Client: Which surface of the target does this antibody Fv cover? The target is a DUF3168 domain-containing protein from Burkholderiales.

Target: MSASDALREFLIPLLTGWKIQLGRWVDSAKTDRFAVIRPAGGAPAELVRRPQFSLMLIGALNEPAQTAQAAADAIVEAMRASSGSLVFLQPGEPVFWATDDGRPVFEIAVSAITI

Starting design: VH: EVQLVESGGGLVQPGGSLRLSCAASRFDFDFYSMNWVRQAPGKGLEWVGEIKDSRDGGTTHYAESVKGRFTISRDDSKNSLYLQMNSLKTEDTAVYYCARGTKKMSGDQVFYTIGNPWGQGTTVTVSS VL: DIVMTQTPLSLSVTPGQPASISCKSSQSLVSSNGKTFLNWVLQKPGQSPQRLIPEASNRASGVPDRFSGSGSGTDFTLKISRVEAEDVGVYYCMQFYSLPTFGQGTKLEIK

Here is the predicted structure of the unmutated complex.
């Protein structure tokens, strides 16, 4: 299982009603919410691969930013609490920004460790 | 529609003080960094400083021309941004704008910028 | 501080003709991930400034597609394919690779 597949599978139960996309964000209805997983490179590892990802939680237009913030915080807490997995996910703190048309975005740097 | 409205400008003598306010409405003010930008009469734009939101530590940064004399603060419960200007000089004469900030990530780095909207501006005149 | 230099400082254009504004930075505004940290800002006569082109080439919401930004490294260009009367104003480039700095502005007028 690839690290990106593992991250996607991790997100599915946490993001009911969100559109999970790999690679480039493809926008749709302004009421939709997106979780976009992008590879962000990563330093070469000597013994253990550490793929890096950008996870963008993109809220609906005109929705309070708190909705996407709550999702981001729940994901970070779930990653920090996870154990016994074949893939370990290390999140950074969510960073808030907005799309040009005003959708809230919470972006999380994620490092994966596959054993 | 998102809005920013500055107030508090006026005429003040060199060495004096003035406090500007910026009222925000119709957006999640507490999630955004905020900026002050000024424009001297007949001149271009000059960034004055920023204040980050609390998730980024609420820290401030200033242009060298105002460092030590100007203080930016915010009150998220009132959706308000402030600029305290002390030891004013004639070269501080300008229209002062507040502007909503935003961020861009590049890898694990965060870059802060100025976006939309900007307020209508408030005029500060420093002369004897 | 990163110095931003605009040329020309003033530009008179016949309606319907193209316009081009150059902006040069004293150091690269491009990160290792290829992202560019330059905005174009427009101040129309009697109005507040507004961000026009974020990140060198993206258009802000509501900006007509006749506006396009391009460039990389230290050299950036804003183009207007067909100038209209509503396009008059002063155009600033602004870097945000570090603490923000603006170019001197380019005043666009109609002949």
């Amino acid at each position: 299982m690839s690290a990106s597949d593992a991250l996607r599978e991790f997100l599915i139960p946490l993001l009911t009603g969100w559109k999970i996309q790999l690679g480039r964000w493809v926008d749709s209805a302004k009421t939709d919410r997106f979780a976009v997983i992008r590879p962000a490179g990563g330093a070469p590892a000597e013994l253990v691969r550490r793929p890096q990802f950008s996870l963008m939680l993109i809220g609906a237009l005109n929705e309070p930013a708190q909705t996407a913030q709550a999702a981001a915080d729940a994901i970070v807490e779930a990653m920090r609490a996870s154990s016994g997995s074949l893939v370990f996910l290390q999140p950074g703190e969510p960073v808030f920004w907005a799309t040009d048309d005003g959708r809230p975005v919470f972006e999380i740097a994620v490092s994966a460790i596959t054993i | 529609e998102v809005q920013l409205v500055e107030s508090g400008g006026g005429l003040v003598q060199p060495g004096g003080s003035l406090r500007l306010s910026c009222a925000a409405s119709r957006f999640d003010f507490d999630f955004y960094s905020m900026n002050w930008v000024r424009q001297a009469p007949g001149k271009g734009l000059e960034w004055v400083g920023e204040i980050k939101d609390s998730r980024d530590g609420g820290t401030t940064h200033y242009a060298e021309s105002v460092k030590g004399r100007f203080t930016i603060s915010r009150d998220d419960s009132k959706n308000s941004l402030y600029l305290q200007m002390n030891s004013l000089k004639t070269e501080d004469t300008a229209v002062y704008y507040c502007a909503r900030g935003t961020k861009k990530m590049s890898g694990d780095q965060v870059f802060y910028t100025i976006g939309n909207p900007w307020g209508q501006g408030t005029t500060v005149t420093v002369s004897s | 501080d990163i110095v931003m230099t605009q040329t020309p400082l003033s530009l008179s254009v016949t309606p319907g003709q193209p316009a081009s504004i150059s902006c040069k930075s004293s150091q690269s505004l491009v990160s290792s991930n290829g992202k560019t940290f330059l905005n174009w800002v427009l101040q129309k006569p009697g109005q507040s400034p507004q961000r026009l082109i974020p990140e060198a080439s993206n258009r802000a919401s509501g900006v007509p597609d006749r506006f396009s930004g391009s460039g990389s490294g230290t050299d950036f260009t804003l183009k207007i394919s067909r100038v209209e009367a509503e396009d008059v104003g002063v155009y600033y480039c602004m870097q945000f690779y570090s603490l923000p700095t603006f170019g001197q502005g380019t005043k666009l007028e109609i002949k």

Consultant: It covers one end of a helix, two neighboring strands and an acidic loop. Numbering each chain sequentially, heavy-chain D28, F31 and Y32 span the helix and strands, and heavy-chain K103, M105 and V110 surround target V95. Light-chain R51 and S61 meet target D100. All structures and binding effects here are computed, and would take experiments to confirm.

Client: Step 1 is heavy-chain D28S/F31R/M105G. D28 hydrogen-bonds to the backbone of target A65, F31 nestles among target A65, Q66, Q69, F96 and F106, and M105 touches target V95 and E107. Where does this variant land relative to the parent, meaning the best design so far?

Consultant: Far below it in predicted binding, with no reliable pose. A charge beside the target's aromatic rings, or the loss of methionine packing, could be costly, but the edits cannot be separated. The start remains the parent.

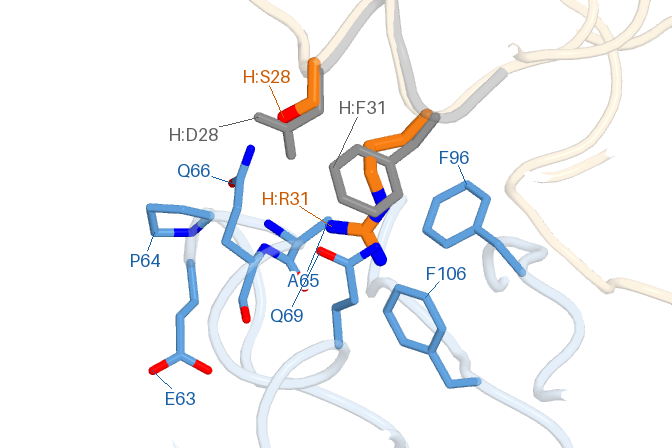
Heavy-chain D28S/F31R overlaid on the parent's pose near target A65, Q69 and F96, with old side chains gray, new ones orange and target residues blue. Each close-up shows one of several predicted models, with close polar atoms joined by dashes; a bond that most other predictions lack is treated as absent in the text.

Client: Step 2 is heavy-chain F31Y/Y32F. F31 sits between the helix and strands, while Y32 rests on target F96 and A98. Is this bad news for binding?

Consultant: No, the prediction is very good news, and this becomes the parent. Y31 keeps target A65, Q69, F96 and F106, gives up Q66 and adds a hydrogen bond to Q69. F32 retains both partners. Plausibly, a hydroxyl suits the glutamine amide and is dispensable on the nonpolar strand patch, though neither edit appears alone.

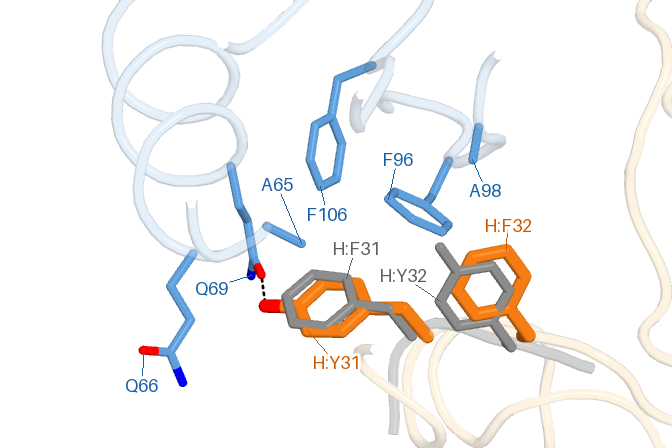
Heavy-chain F31Y/Y32F with target A65, Q69, F96, A98 and F106.

Client: In this parent, heavy-chain R55 lies against target Q69, and heavy-chain M105 against target V95, E107 and A109. Does the antibody bind better with step 3, R55N/M105L?

Consultant: No, it is predicted to bind worse. N55 only grazes Q69, and L105 keeps V95 and E107 but misses A109. Both replacements may lack reach.

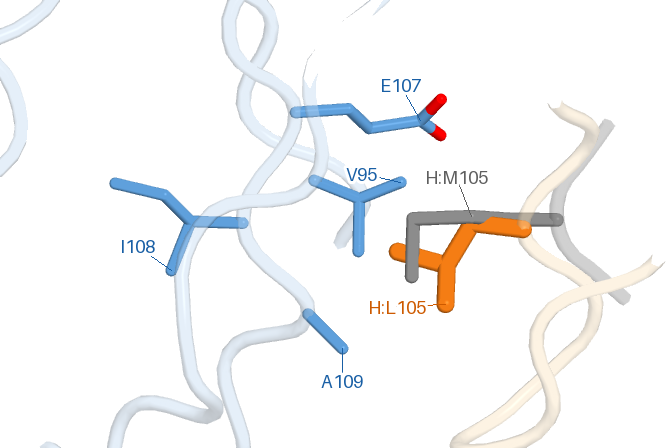
Heavy-chain M105L with target V95, E107 and A109.

Client: Step 4 pairs heavy-chain R55D with light-chain S61M. R55 touches target Q69, and the S61 backbone hydrogen-bonds to target D100. Is affinity intact?

Consultant: No, predicted affinity drops sharply. D55 hardly reaches Q69, and M61 trades the D100 bond for contact with target D101. A larger side chain may keep the backbone from sitting where that bond can form.

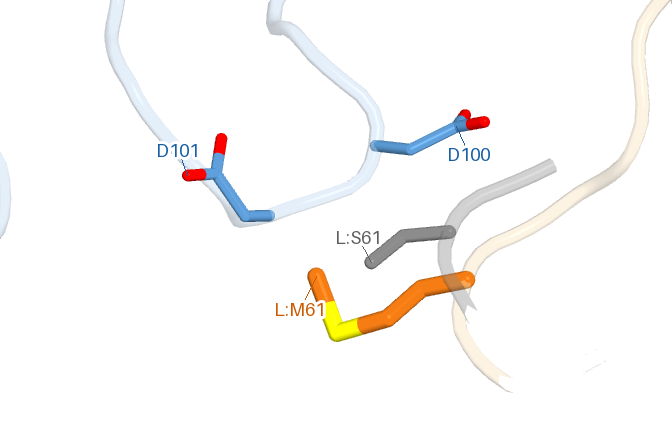
Light-chain S61M with target D100 and D101.

Client: Step 5 combines heavy-chain Y31N and light-chain S61Q, replacing residues hydrogen-bonded to target Q69 and D100, respectively. Is it a stronger or weaker binder than the parent?

Consultant: Much weaker, as modelled, and its placement is uncertain. Asparagine can hydrogen-bond, but probably cannot replace a ring's packing against target F96 and F106.

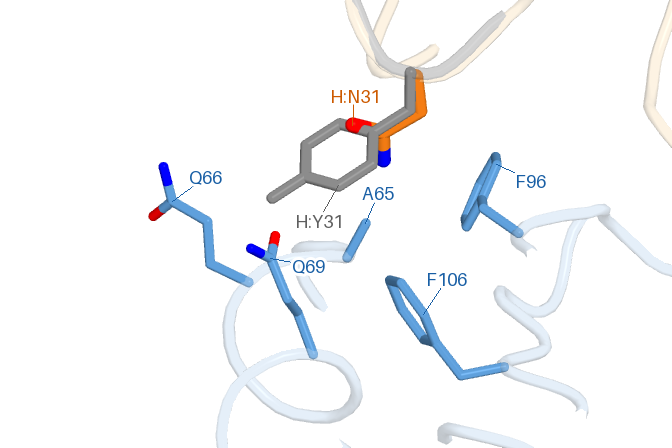
Heavy-chain Y31N overlaid on the parent's pose near target Q69, F96 and F106.

Client: Step 6 is heavy-chain Y31V/R55K/K103L. Y31 and R55 share target Q69, and K103 leans on target V95. Is binding lost?

Consultant: Yes, predicted binding declines steeply, leaving no trustworthy contacts to read. Valine has neither tyrosine's ring nor its hydroxyl, which may be part of the cause.

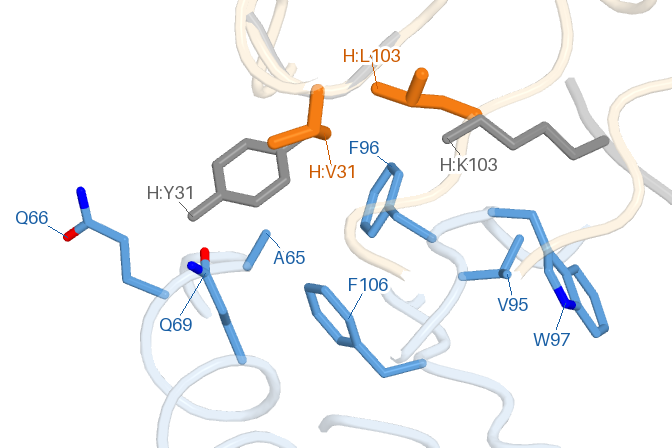
Heavy-chain Y31V/K103L overlaid on the parent's pose near target Q69, V95 and F96.

Client: Step 7, heavy-chain Y31H/R55F/T102Y, changes those same two partners of target Q69, plus a threonine that skims target W97. Where does it land?

Consultant: Far below the parent in the predictions, in a shifted pose. H31 keeps only target F96, F55 has no lasting contact, and Y102 meets target A98, T99 and G102. Heavy-chain K104 gains a salt bridge to target D100, which apparently cannot offset the packing lost at the helix and target V95.

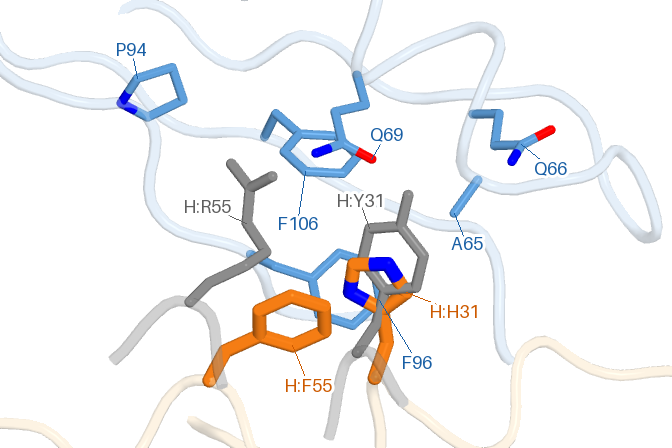
Heavy-chain Y31H/R55F with target A65, Q69, F96 and F106.

Client: Step 8 joins heavy-chain Y31S to light-chain A60H. Y31 bridges the helix and strands, while A60 just brushes target D100. Is that bad news?

Consultant: Yes, very bad news for predicted binding, and no clear pose emerges. Serine would probably leave much of the tyrosine's space empty, though the histidine may contribute too.

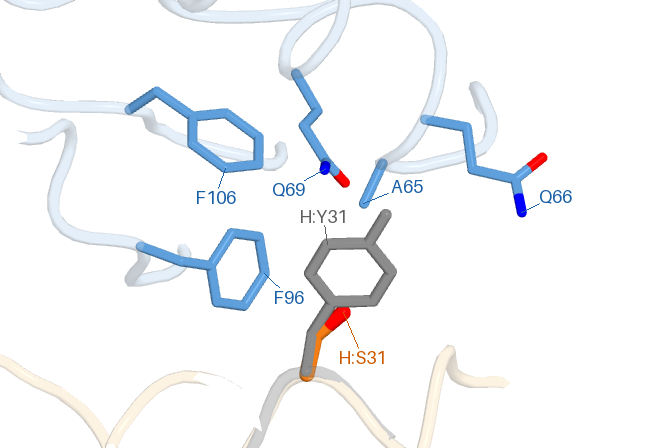
Heavy-chain Y31S overlaid on the parent's pose near target A65, Q69 and F96.

Client: Step 9 is heavy-chain F32W/R55D/G107V. F32 covers target F96 and A98, R55 touches target Q69, and G107 grazes target A109. Does it bind better?

Consultant: No, it is expected to bind far worse. Tryptophan and valine might crowd the strands, but without a dependable pose that is conjecture.

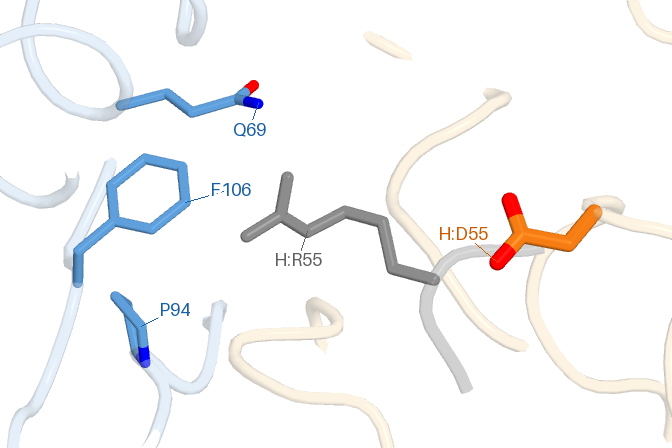
Heavy-chain R55D overlaid on the parent's pose near target Q69, P94 and F106.

Client: Step 10 is heavy-chain T102I with light-chain S61G. T102 skims target W97, and S61 bonds to target D100. Does affinity hold?

Consultant: No, computed affinity drops. I102 reaches target A98, but G61 has no stable partner. The antibody shifts, pulling heavy-chain Y31 off target Q69 and heavy-chain F32 off target F96, and new contacts elsewhere seem not to compensate.

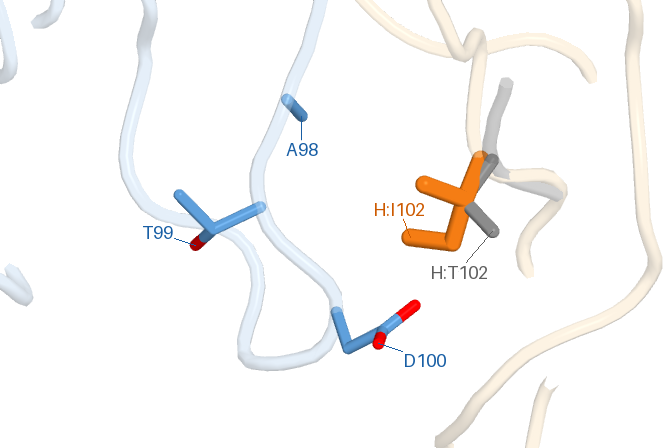
Heavy-chain T102I near target A98, T99 and D100, with the parent overlaid on the variant's pose.

Client: Step 11 combines heavy-chain M105H with light-chain A60N/S61R. M105 spans target V95, E107 and A109, and the light-chain pair adjoins target D100. Stronger or weaker?

Consultant: Much weaker, by prediction. In an altered pose, H105 touches target V95 and W97, and N60 still brushes D100. R61 forms salt bridges with target D27 and D101, but lies near positively charged target K30 and R103. Repulsion and lost strand packing may outweigh those bridges.

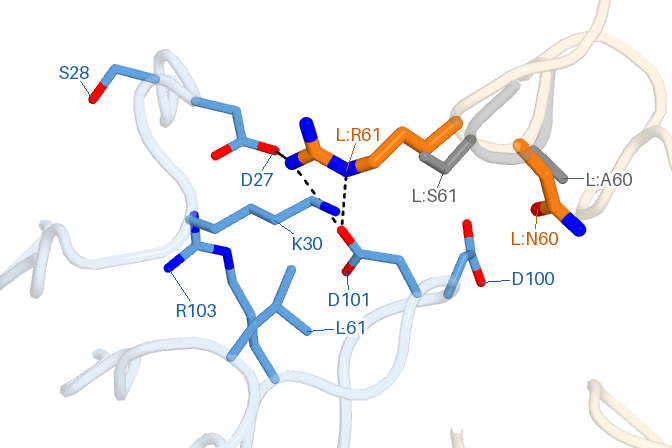
Light-chain A60N/S61R near target D27, D100, D101 and R103, with the parent overlaid on the variant's pose.

Client: Step 12 is heavy-chain Y31I/T102F with light-chain S61H. Y31 and S61 hydrogen-bond to target Q69 and D100, and T102 grazes target W97. Is binding lost?

Consultant: Yes, modelled binding declines. I31 keeps target A65 and F96, F102 skims target A98 and the adjoining loop, and H61 finds no steady partner. The pose moves, letting heavy-chain R55 bond to Q69 and touch F96, which may cushion the loss.

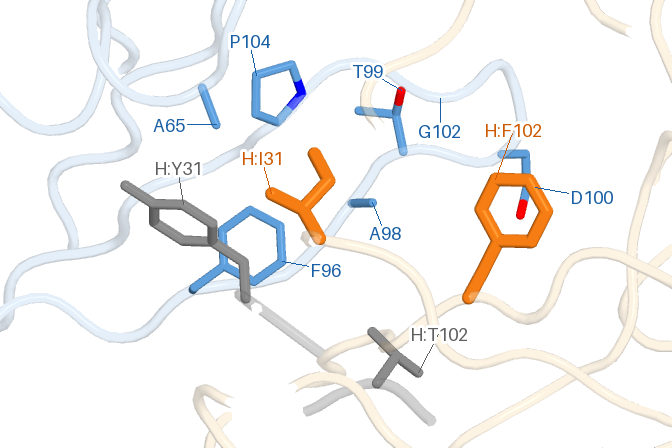
Heavy-chain Y31I/T102F with target A65, F96, A98 and D100.

Client: Step 13 is heavy-chain Y31F/K103R/M105G. Y31 bonds to target Q69, and the other two flank target V95. Where does this one land?

Consultant: Far below the parent in predicted binding, with its pose unresolved. Phenylalanine cannot make the Q69 bond and glycine has no side chain to pack, so several losses may add up.

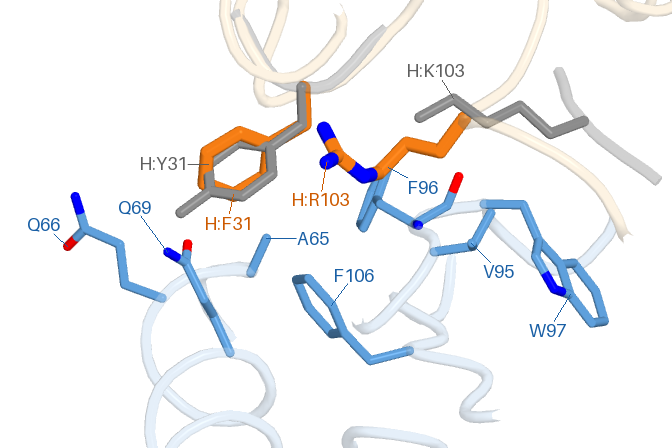
Heavy-chain Y31F/K103R overlaid on the parent's pose near target Q69, V95 and F96.

Client: Step 14 pairs heavy-chain K103M, at the contact with target V95, and light-chain S61K, at the bond to target D100. Is that bad news for binding?

Consultant: Yes, the predicted loss is large. Methionine beside valine and lysine beside aspartate both sound reasonable, and there is no credible pose to explain the result.

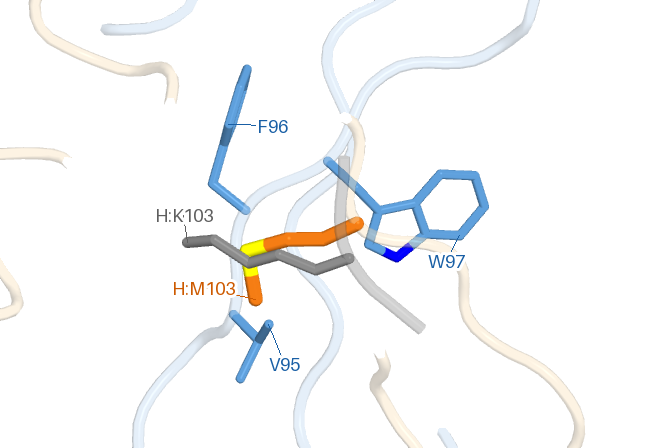
Heavy-chain K103M overlaid on the parent's pose near target V95, F96 and W97.

Client: Step 15 is heavy-chain K103Y with light-chain A60Y/S61R, again replacing neighbors of target V95 and D100. Does it bind better?

Consultant: No, far worse in the predictions. The added bulk may be hard to accommodate, but the placement is too uncertain to say where.

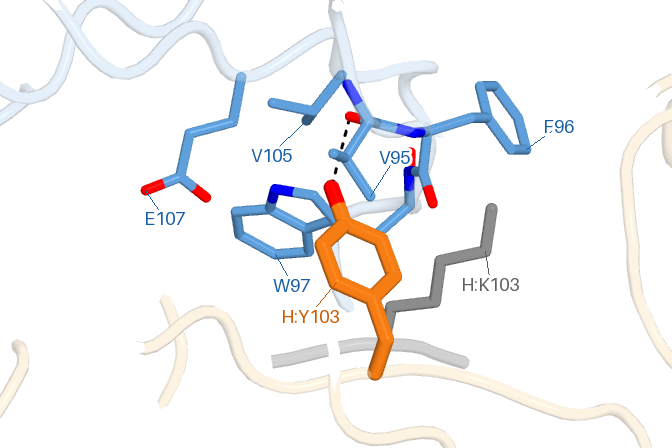
Heavy-chain K103Y with target V95, W97 and E107.

Client: Step 16 combines heavy-chain K104R with light-chain A60G/L99P. A60 brushes target D100, and the other two make no consistent contact. Is affinity intact?

Consultant: Predicted affinity actually increases, and this becomes the parent. R104 grazes target W97, G60 still brushes D100, and P99 has no steady partner. Such faint contacts do not explain the gain.

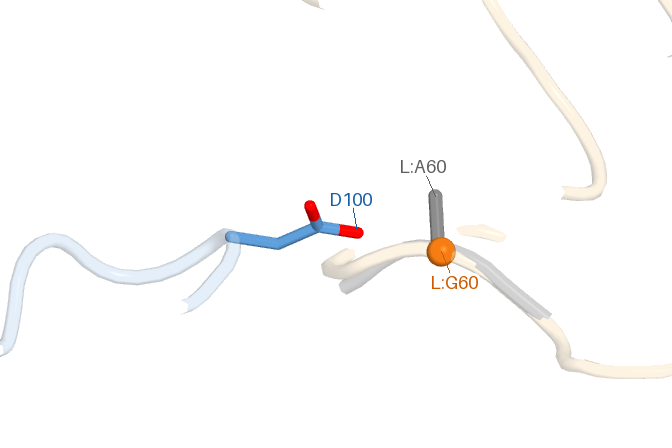
Light-chain A60G with target D100.

Client: Step 17 is heavy-chain M105D with light-chain S61H. M105 now rests on target V95 and E107, and S61 still bonds to target D100. Stronger or weaker than the parent?

Consultant: Much weaker, as computed, with no reliable pose. Aspartate would plausibly suit neither nonpolar V95 nor acidic E107, and histidine may disturb the D100 bond.

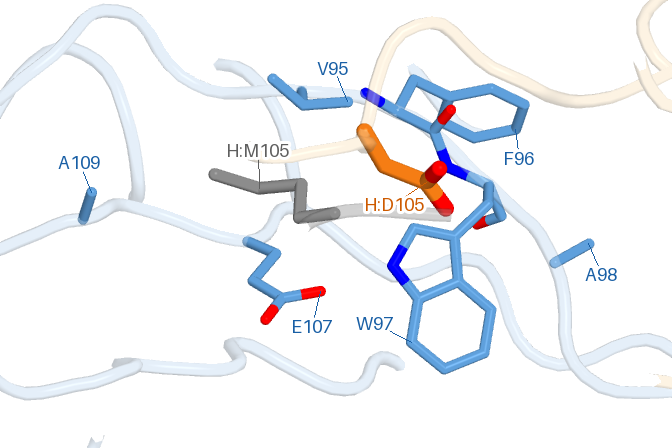
Heavy-chain M105D overlaid on the parent's pose near target V95, E107 and A109.

Client: Which design is best overall?

Consultant: The step 16 variant, predicted to bind far better than the start, with a confidently modelled interface. It carries heavy-chain F31Y/Y32F/K104R and light-chain A60G/L99P.

Final design: VH: EVQLVESGGGLVQPGGSLRLSCAASRFDFDYFSMNWVRQAPGKGLEWVGEIKDSRDGGTTHYAESVKGRFTISRDDSKNSLYLQMNSLKTEDTAVYYCARGTKRMSGDQVFYTIGNPWGQGTTVTVSS VL: DIVMTQTPLSLSVTPGQPASISCKSSQSLVSSNGKTFLNWVLQKPGQSPQRLIPEASNRGSGVPDRFSGSGSGTDFTLKISRVEAEDVGVYYCMQFYSPPTFGQGTKLEIK

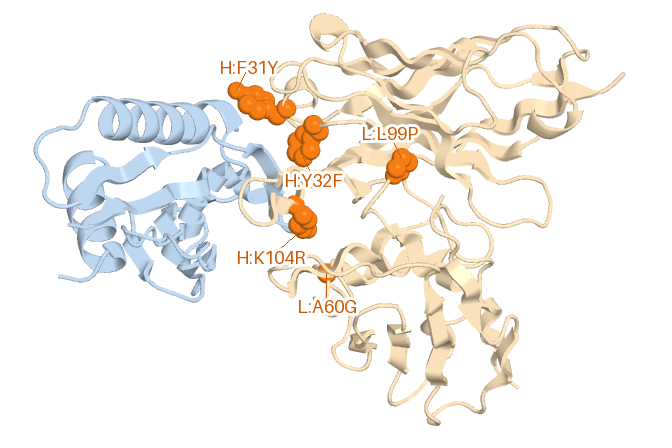
The final complex, with the target pale blue, the binder pale orange and side chains that differ from the start as orange spheres.

Client: What does this target want from a binder?

Consultant: The predictions favor tyrosine at heavy-chain 31, packing among target A65, F96 and F106 while hydrogen-bonding to Q69, together with phenylalanine at heavy-chain 32 over target F96 and A98. The favored design also keeps heavy-chain D28 bonded to the target A65 backbone, and surrounds target V95 with heavy-chain V110 and the long, flexible K103 and M105. At target D100, it has a salt bridge from light-chain R51 and a backbone hydrogen bond from the small light-chain S61.

The predictions disfavor variants that shrink heavy-chain Y31, or replace heavy-chain R55, K103 or M105 or light-chain S61. Those edits all come in combinations, so their individual costs are uncertain. Even new salt bridges do not appear to pay when the antibody shifts and gives up its existing packing.